Interviewer: The target is an FAD/FMN-containing dehydrogenase from Ferrimonas: MKKYLVAAALSAATVFPAAALEMGQPLPYLTLEDQHGGAHSLTGNVHTLLFTRDKGGSDVASAALDGVEQAQLEAKQVVYVADISIMPSIITSMFALPKMRKQPWLTLMDDKGDATANFPHQTNEVTMVRFENGNVADIQYFSDGAELKTALAL

The starting design is an 86-residue minibinder: DDFDYDLSEDELEELGTIFYDALRDSYREDEDYDEDDDDDEEEMEAQIETFASLLKSYKEAKENGDEEGMAEFLSQIVWALSFAQN

Predicted complex (target, then binder):
Amino acid sequence: MKKYLVAAALSAATVFPAAALEMGQPLPYLTLEDQHGGAHSLTGNVHTLLFTRDKGGSDVASAALDGVEQAQLEAKQVVYVADISIMPSIITSMFALPKMRKQPWLTLMDDKGDATANFPHQTNEVTMVRFENGNVADIQYFSDGAELKTALAL
Amino acid sequence: DDFDYDLSEDELEELGTIFYDALRDSYREDEDYDEDDDDDEEEMEAQIETFASLLKSYKEAKENGDEEGMAEFLSQIVWALSFAQN
Repeated sequence: MKKYLVAAALSAATVFPAAALEMGQPLPYLTLEDQHGGAHSLTGNVHTLLFTRDKGGSDVASAALDGVEQAQLEAKQVVYVADISIMPSIITSMFALPKMRKQPWLTLMDDKGDATANFPHQTNEVTMVRFENGNVADIQYFSDGAELKTALAL
Repeated sequence: DDFDYDLSEDELEELGTIFYDALRDSYREDEDYDEDDDDDEEEMEAQIETFASLLKSYKEAKENGDEEGMAEFLSQIVWALSFAQN
């Protein structure tokens, strides 16, 4: 004889506001995959976060990082995150990923756009966030790769 | 170019030529196209075949009066072109 108990779970679902990346806030905890499938958890060792949400922004970032290797980014504690959710999946798999896998730096990808939904951004630009003592200290936007490369001291 | 959702057969053929030329130029920049690296040629051929499939899918959507499909495949065609040209 089977007995079924219907338990109404009344624990309030704690709805955390999506983490905001704004002046004075700490880097939110995120785990993202790079273009090679490696998982990365963003922790307190990030000095500079680069963020893009569109093709124009990613082109600026690629121009800034031309000739740069991942070890150089790591030495300066630079992390690059891209929201790629606007791309159709066939475009991501057939065009974007093959190109990114040939780059000597890592791109951490938000493939659904949920993890970075509240990141500051501007169309066709790279968002550069600087951290001091683990908190956001500066937010800048770049539309030119050479200016961004200079700002990164690369 | 003023794209709309109603591309002719001649325009589709022209897009195929534009894509192919841009893609080959991208692979040949600064001798990144290494004849000793067969993987680059296979990758480029797969990308060419994928683009041809997008053009075919657009044409089929047009023949079926599928306006949503036409818009979707045109968007993917434009995306693919942006990667080949950059």

How does it sit on the target?

Designer: Its second and third helices cover a hydrophobic patch. Binder Trp79 and Phe83 lie against target Lys55, Met87 and Ile91, while binder Phe19, Gln47, Thr50, Ala80 and Phe83 gather around target Phe95. At the edge, binder Asp40 and Glu43 form salt bridges with target Lys102. All the structures and binding outcomes here are a model's predictions, not measurements.

Interviewer: What happens when the binder changes Tyr27 to Asp and Ala46 to Phe?

Designer: It is predicted to bind far worse. Originally, Tyr27 only grazes target Lys102, and Ala46 target Met94. The model cannot place the new design reliably, so there are no new contacts to explain the loss.

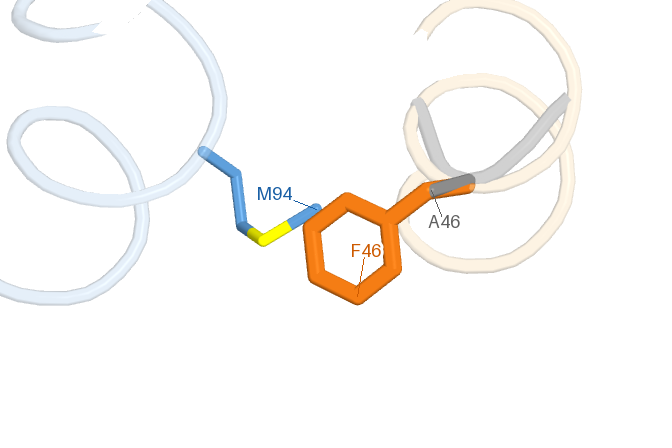
Ala46 to Phe near target Met94, overlaid on the earlier pose, with the old side chain gray, the new one orange and target residues blue. Throughout, dashed lines are the polar contacts of just the one model drawn; some don't hold up in repeat predictions, and the text doesn't count them.

Interviewer: What about Asp34 to Lys and Glu43 to Leu?

Designer: That is a better predicted binder and becomes the current lead. Leu43 gives up the salt bridge to target Lys102 but still rests on target Pro98, whose nonpolar ring may suit leucine better. Position 34 makes no lasting contact, though its charge reversal could also contribute.

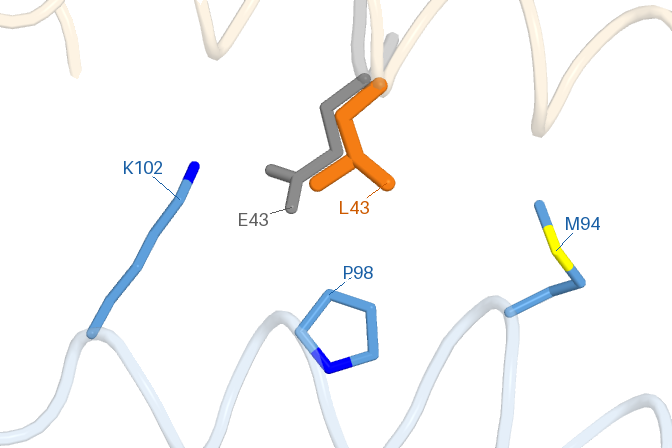
Glu43 to Leu, beside target Met94, Pro98 and Lys102.

Interviewer: And Asp37 to Asn, Leu43 to Met, Glu45 to Arg and Gln76 to Leu together?

Designer: This design outperforms the current lead in silico, so all four changes carry forward. Gln76 lay against target Pro88 and Ile90; Leu76 meets Pro88 and Ile91, plausibly a better match for that oily surface. Met43 stays on target Pro98, and positions 37 and 45 remain off the interface. Elsewhere, binder Gln47 gains packing against target Met94. No single change can take the credit.

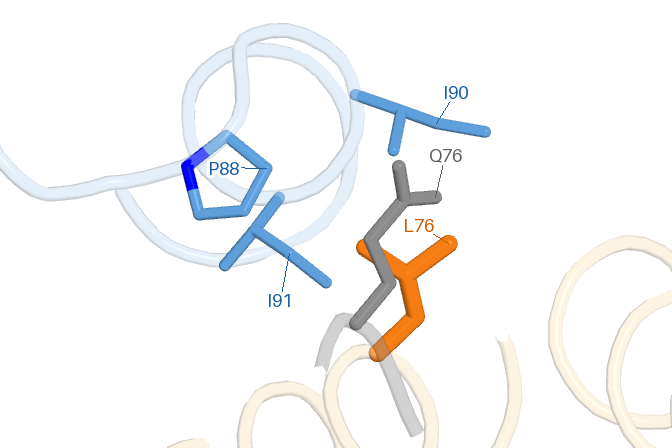
Gln76 to Leu, with target Pro88, Ile90 and Ile91.

Interviewer: How do Gln47 to Met and Leu76 to Tyr fare?

Designer: The design is much less likely to bind, by the model. Met47 reaches target Phe95 and Pro98 but cannot make glutamine's hydrogen bond to the backbone of target Met94. Tyr76 keeps target Pro88 and loses Ile91. Either loss could matter.

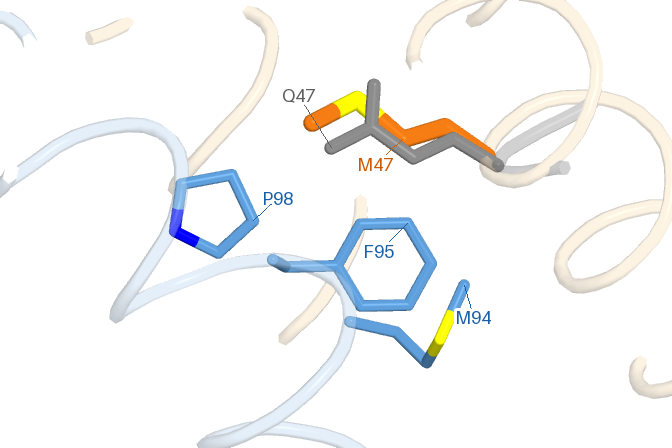
Gln47 to Met, near target Met94, Phe95 and Pro98.

Interviewer: What of Phe19 to His and Asn86 to Val?

Designer: Predicted binding is about the same, and the current lead stays. His19 only brushes target Phe95, where phenylalanine packed, and Val86 drops the hydrogen bonds to target Asp59 and Lys99. Those contacts appear dispensable here.

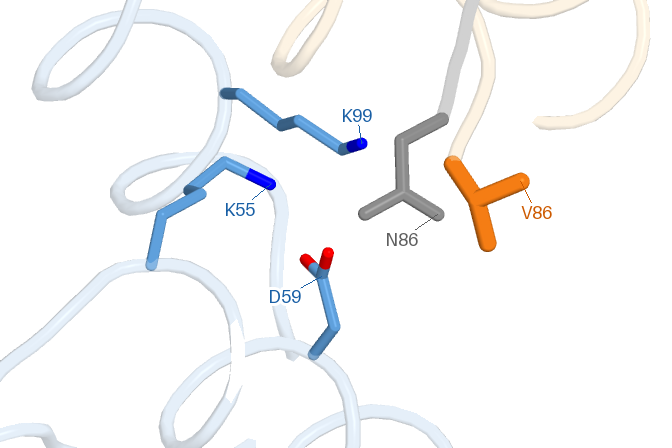
Asn86 to Val, with target Lys55, Asp59 and Lys99.

Interviewer: And Leu76 to Gly with Phe83 to Tyr?

Designer: That pair is predicted to bind more weakly. Glycine has no side chain to cover target Pro88 and Ile91, and it may also loosen the helix. Tyr83 retains the ring's packing partners, but leans on target Lys99 in place of a backbone hydrogen bond to it.

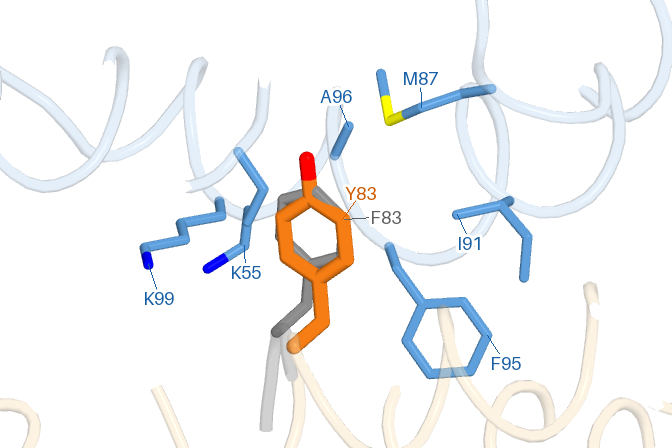
Phe83 to Tyr, among target Lys55, Met87, Ile91, Phe95, Ala96 and Lys99.

Interviewer: What do Phe83 to Leu and Asn86 to His give?

Designer: A poorer predicted binder. The smaller Leu83 keeps target Lys55, Phe95 and Ala96 but no longer reaches Met87 or Ile91. His86 loses the hydrogen bonds to target Asp59 and Lys99. A new one from binder Ser82 to target Lys55 apparently does not compensate.

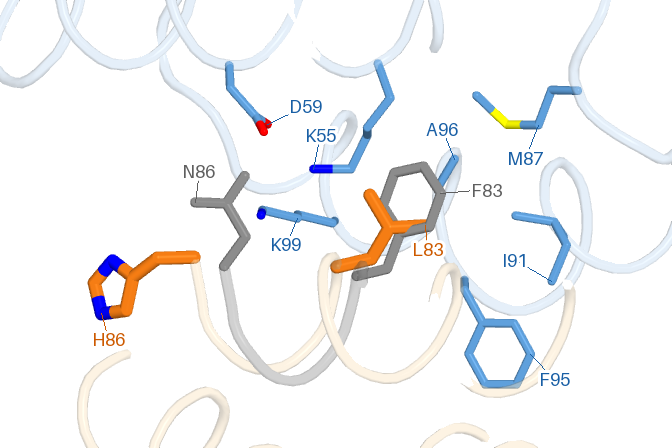
Phe83 to Leu and Asn86 to His, with target residues including Asp59, Met87, Ile91 and Lys99.

Interviewer: How about Lys34 to Asp and Leu76 to Gln?

Designer: Restoring these two starting residues gives a far poorer predicted binder. Gln76 holds target Pro88 but loses Ile91, while position 34 has no stable contact either way. That supports a role for leucine's packing, although the added negative charge on an already acidic binder could matter too.

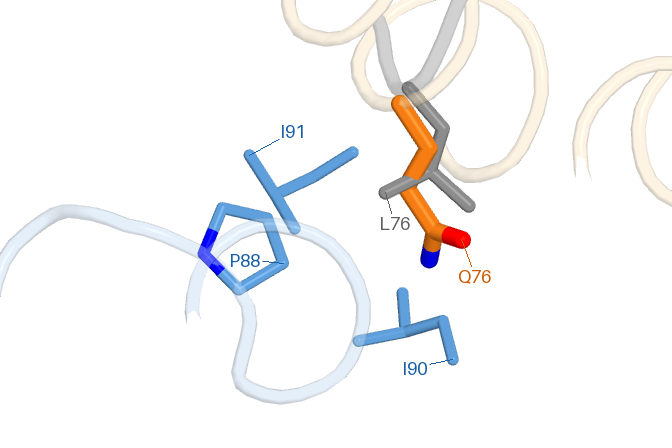
Leu76 to Gln, beside target Pro88, Ile90 and Ile91.

Interviewer: And Tyr33 to Gln with Ser82 to Glu?

Designer: They leave predicted binding essentially unchanged, and neither is kept. Position 33 sits in a loop off the interface. Glu82, like serine, only skims target Lys55, so placing opposite charges close together yields no salt bridge here.

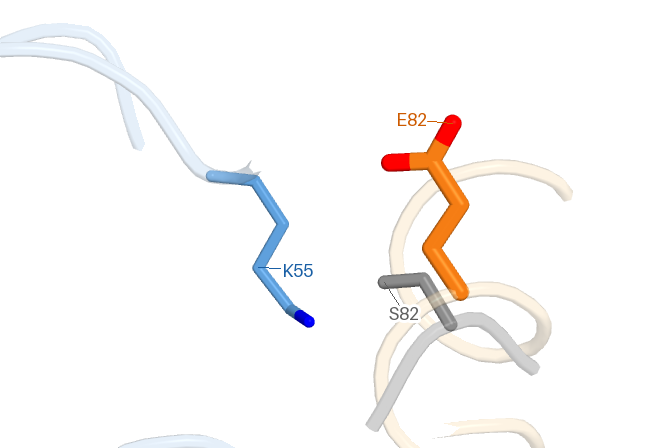
Ser82 to Glu, next to target Lys55.

Interviewer: What follows from Asp40 to Glu and Phe83 to Tyr?

Designer: The design underperforms in silico. Glu40 has the same charge as aspartate but loses the salt bridge to target Lys102, suggesting that length matters. Tyr83 preserves phenylalanine's contacts, yet both designs containing it fall behind, so its hydroxyl may carry a cost in these largely nonpolar surroundings.

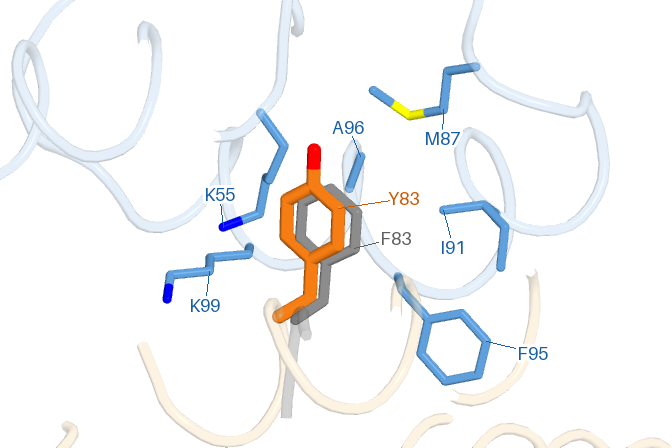
Phe83 to Tyr, with target Lys55, Met87, Ile91, Phe95, Ala96 and Lys99.

Interviewer: What about Met43 to Phe and Ala80 to Phe?

Designer: By the model, that design is far less likely to bind, and its placement is uncertain. In the current lead, Met43 rests on target Pro98 and Ala80 sits against target Phe95. A ring may not fit where alanine's methyl group does, but the two changes are not separated.

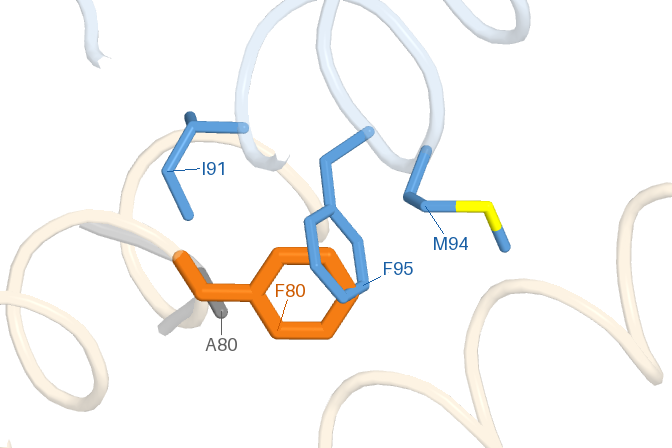
Ala80 to Phe, overlaid on the earlier pose, near target Ile91, Met94 and Phe95.

Interviewer: And Met43 to Phe with Trp79 to Leu?

Designer: It is predicted to bind much more weakly. Tryptophan's broad ring spans target Ile86, Met87, Pro88 and Ile91, whereas leucine reaches only Lys55 and Met87. Phe43 adds target Met94 to its Pro98 contact, but binder Asp40 loses its salt bridge. The lost tryptophan surface is a likely cause, with Phe43 possibly contributing.

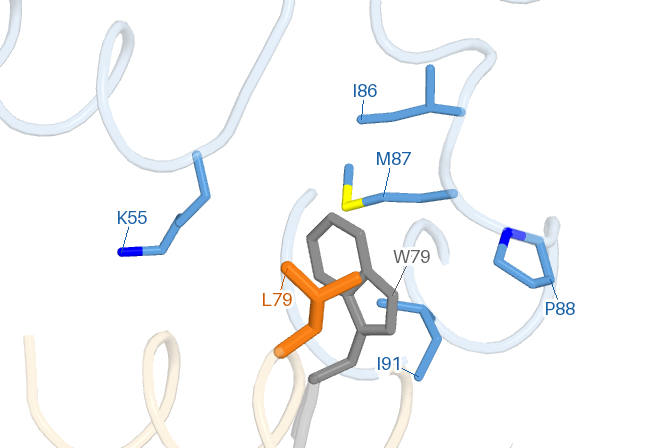
Trp79 to Leu, among target Lys55, Ile86, Met87, Pro88 and Ile91.

Interviewer: How do Tyr27 to Glu and Ser82 to Trp turn out?

Designer: They make a poorer predicted binder. Trp82 lies against target Lys55, which serine hardly reached, and Glu27 loses tyrosine's faint touch on target Lys102. These contacts do not readily explain the decline.

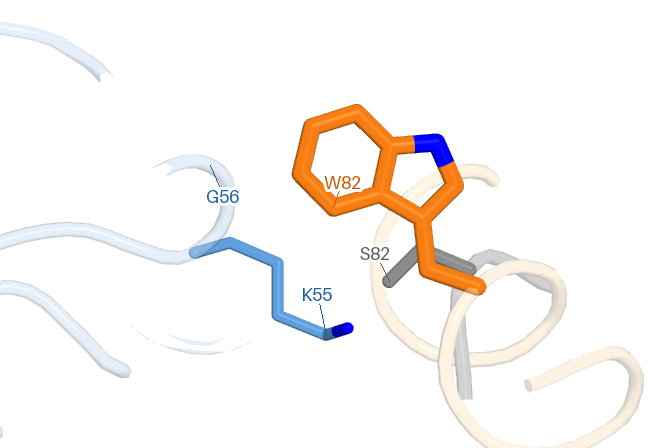
Ser82 to Trp, beside target Lys55 and Gly56.

Interviewer: What of Gln47 to Lys and Ala80 to Phe?

Designer: This design underperforms by a wide margin in silico, with no dependable binding arrangement. Both original residues touch target Phe95, and Gln47 also hydrogen-bonds to the target backbone. Crowding at 80 is again plausible, as is a penalty for putting a charge beside a hydrophobic patch.

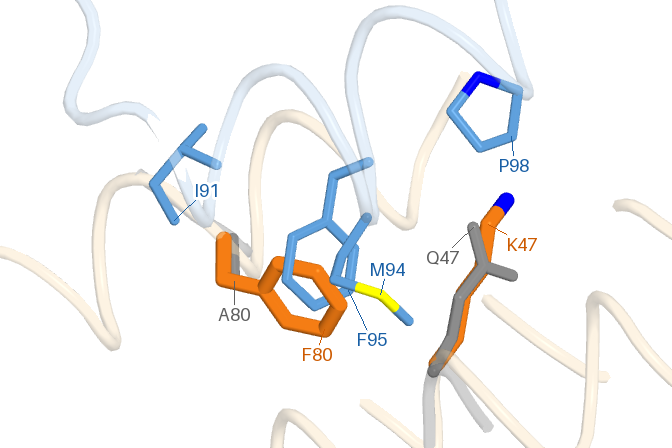
Gln47 to Lys and Ala80 to Phe, overlaid on the earlier pose, with target Ile91, Met94, Phe95 and Pro98.

Interviewer: And Leu54 to Phe with Leu81 to Ile?

Designer: That design is predicted to bind more tightly and becomes the current lead. Leu54 made no consistent contact, but Phe54 reaches target Ile90, Ile91 and Phe95. Binder Asn86 also gains packing against target Asp59. Position 81 stays off the interface, so the larger ring filling spare room is the likelier explanation, though it is not tested alone.

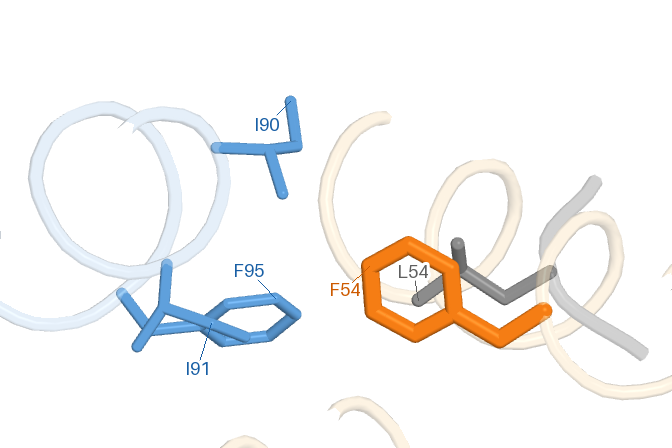
Leu54 to Phe, with target Ile90, Ile91 and Phe95.

Interviewer: What happens with Gln47 to Ala and Ala80 to Leu?

Designer: The design is predicted to bind far worse, and the model finds no trustworthy placement. Alanine cannot supply glutamine's hydrogen bond to target Met94, and Leu80 may crowd target Phe95. Every design altering 47 or 80 drops sharply, though always with a second change present.

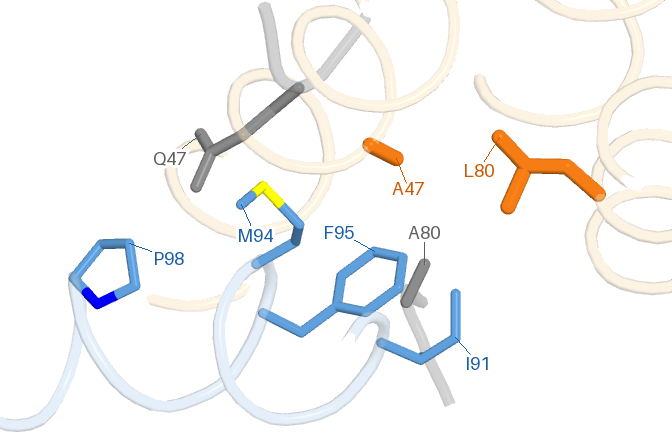
Gln47 to Ala and Ala80 to Leu, near target Ile91, Met94, Phe95 and Pro98.

Interviewer: How about Met43 to Val and Phe83 to Leu?

Designer: The pair is about level with the current lead in silico and is not kept. Val43 still meets target Pro98, while Leu83 again loses target Met87 and Ile91. Unlike the earlier Leu83 design, this one retains Asn86 and has Phe54 covering target Ile91, which may soften the loss.

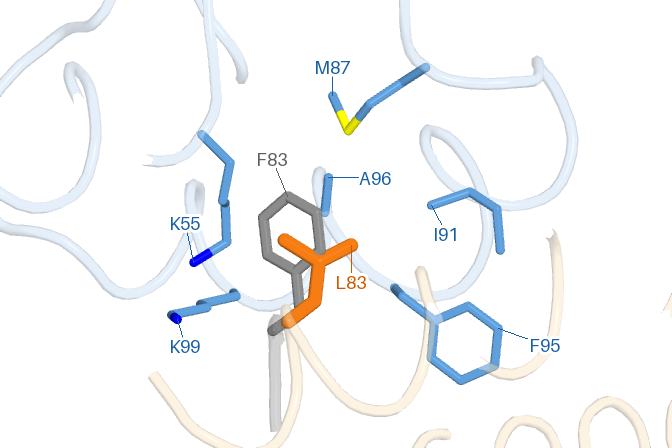
Phe83 to Leu, among target Lys55, Met87, Ile91, Phe95, Ala96 and Lys99.

Interviewer: Which design is best overall?

Designer: The one that introduces Phe54 and Ile81: DDFDYDLSEDELEELGTIFYDALRDSYREDEDYKEDNDDDEEMMRAQIETFASFLKSYKEAKENGDEEGMAEFLSLIVWAISFAQN

It is a far better predicted binder than the start, with a confidently modelled interface. Altogether it carries Asp34 to Lys, Asp37 to Asn, Glu43 to Met, Glu45 to Arg, Leu54 to Phe, Gln76 to Leu and Leu81 to Ile.

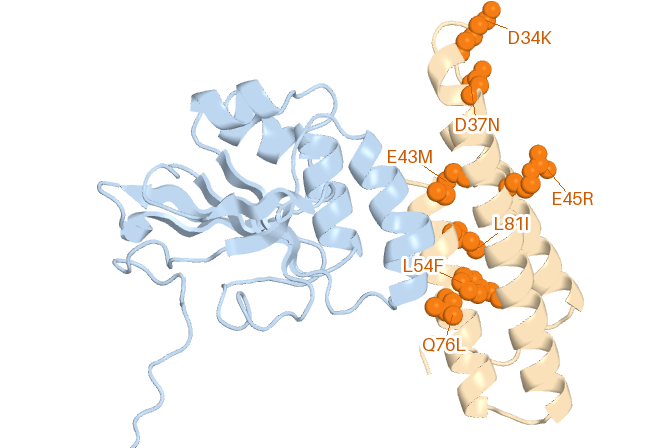
The whole final complex, with the target pale blue, the binder pale orange and side chains that differ from the start as orange spheres.

Interviewer: So what does this target want from a binder?

Designer: The predictions favor close hydrophobic coverage of the target from Ile86 to Pro98, especially Ile91 and Phe95. On the binder, that means phenylalanine at 54, leucine at 76, tryptophan at 79 and a small alanine at 80. Phenylalanine suits 83, though leucine is tolerated in one setting, and a nonaromatic hydrophobic residue at 43 suits target Pro98. The favored polar contacts are binder Gln47 to the backbone of target Met94 and binder Asp40 to target Lys102. Binder positions 19 and 86 seem more forgiving.

The predictions disfavor designs with bulk at 80, a smaller residue at 79, a replacement for Gln47, phenylalanine at 43, tyrosine at 83, or glycine, glutamine or tyrosine at 76. Because the changes come in groups, each of these preferences remains an inference.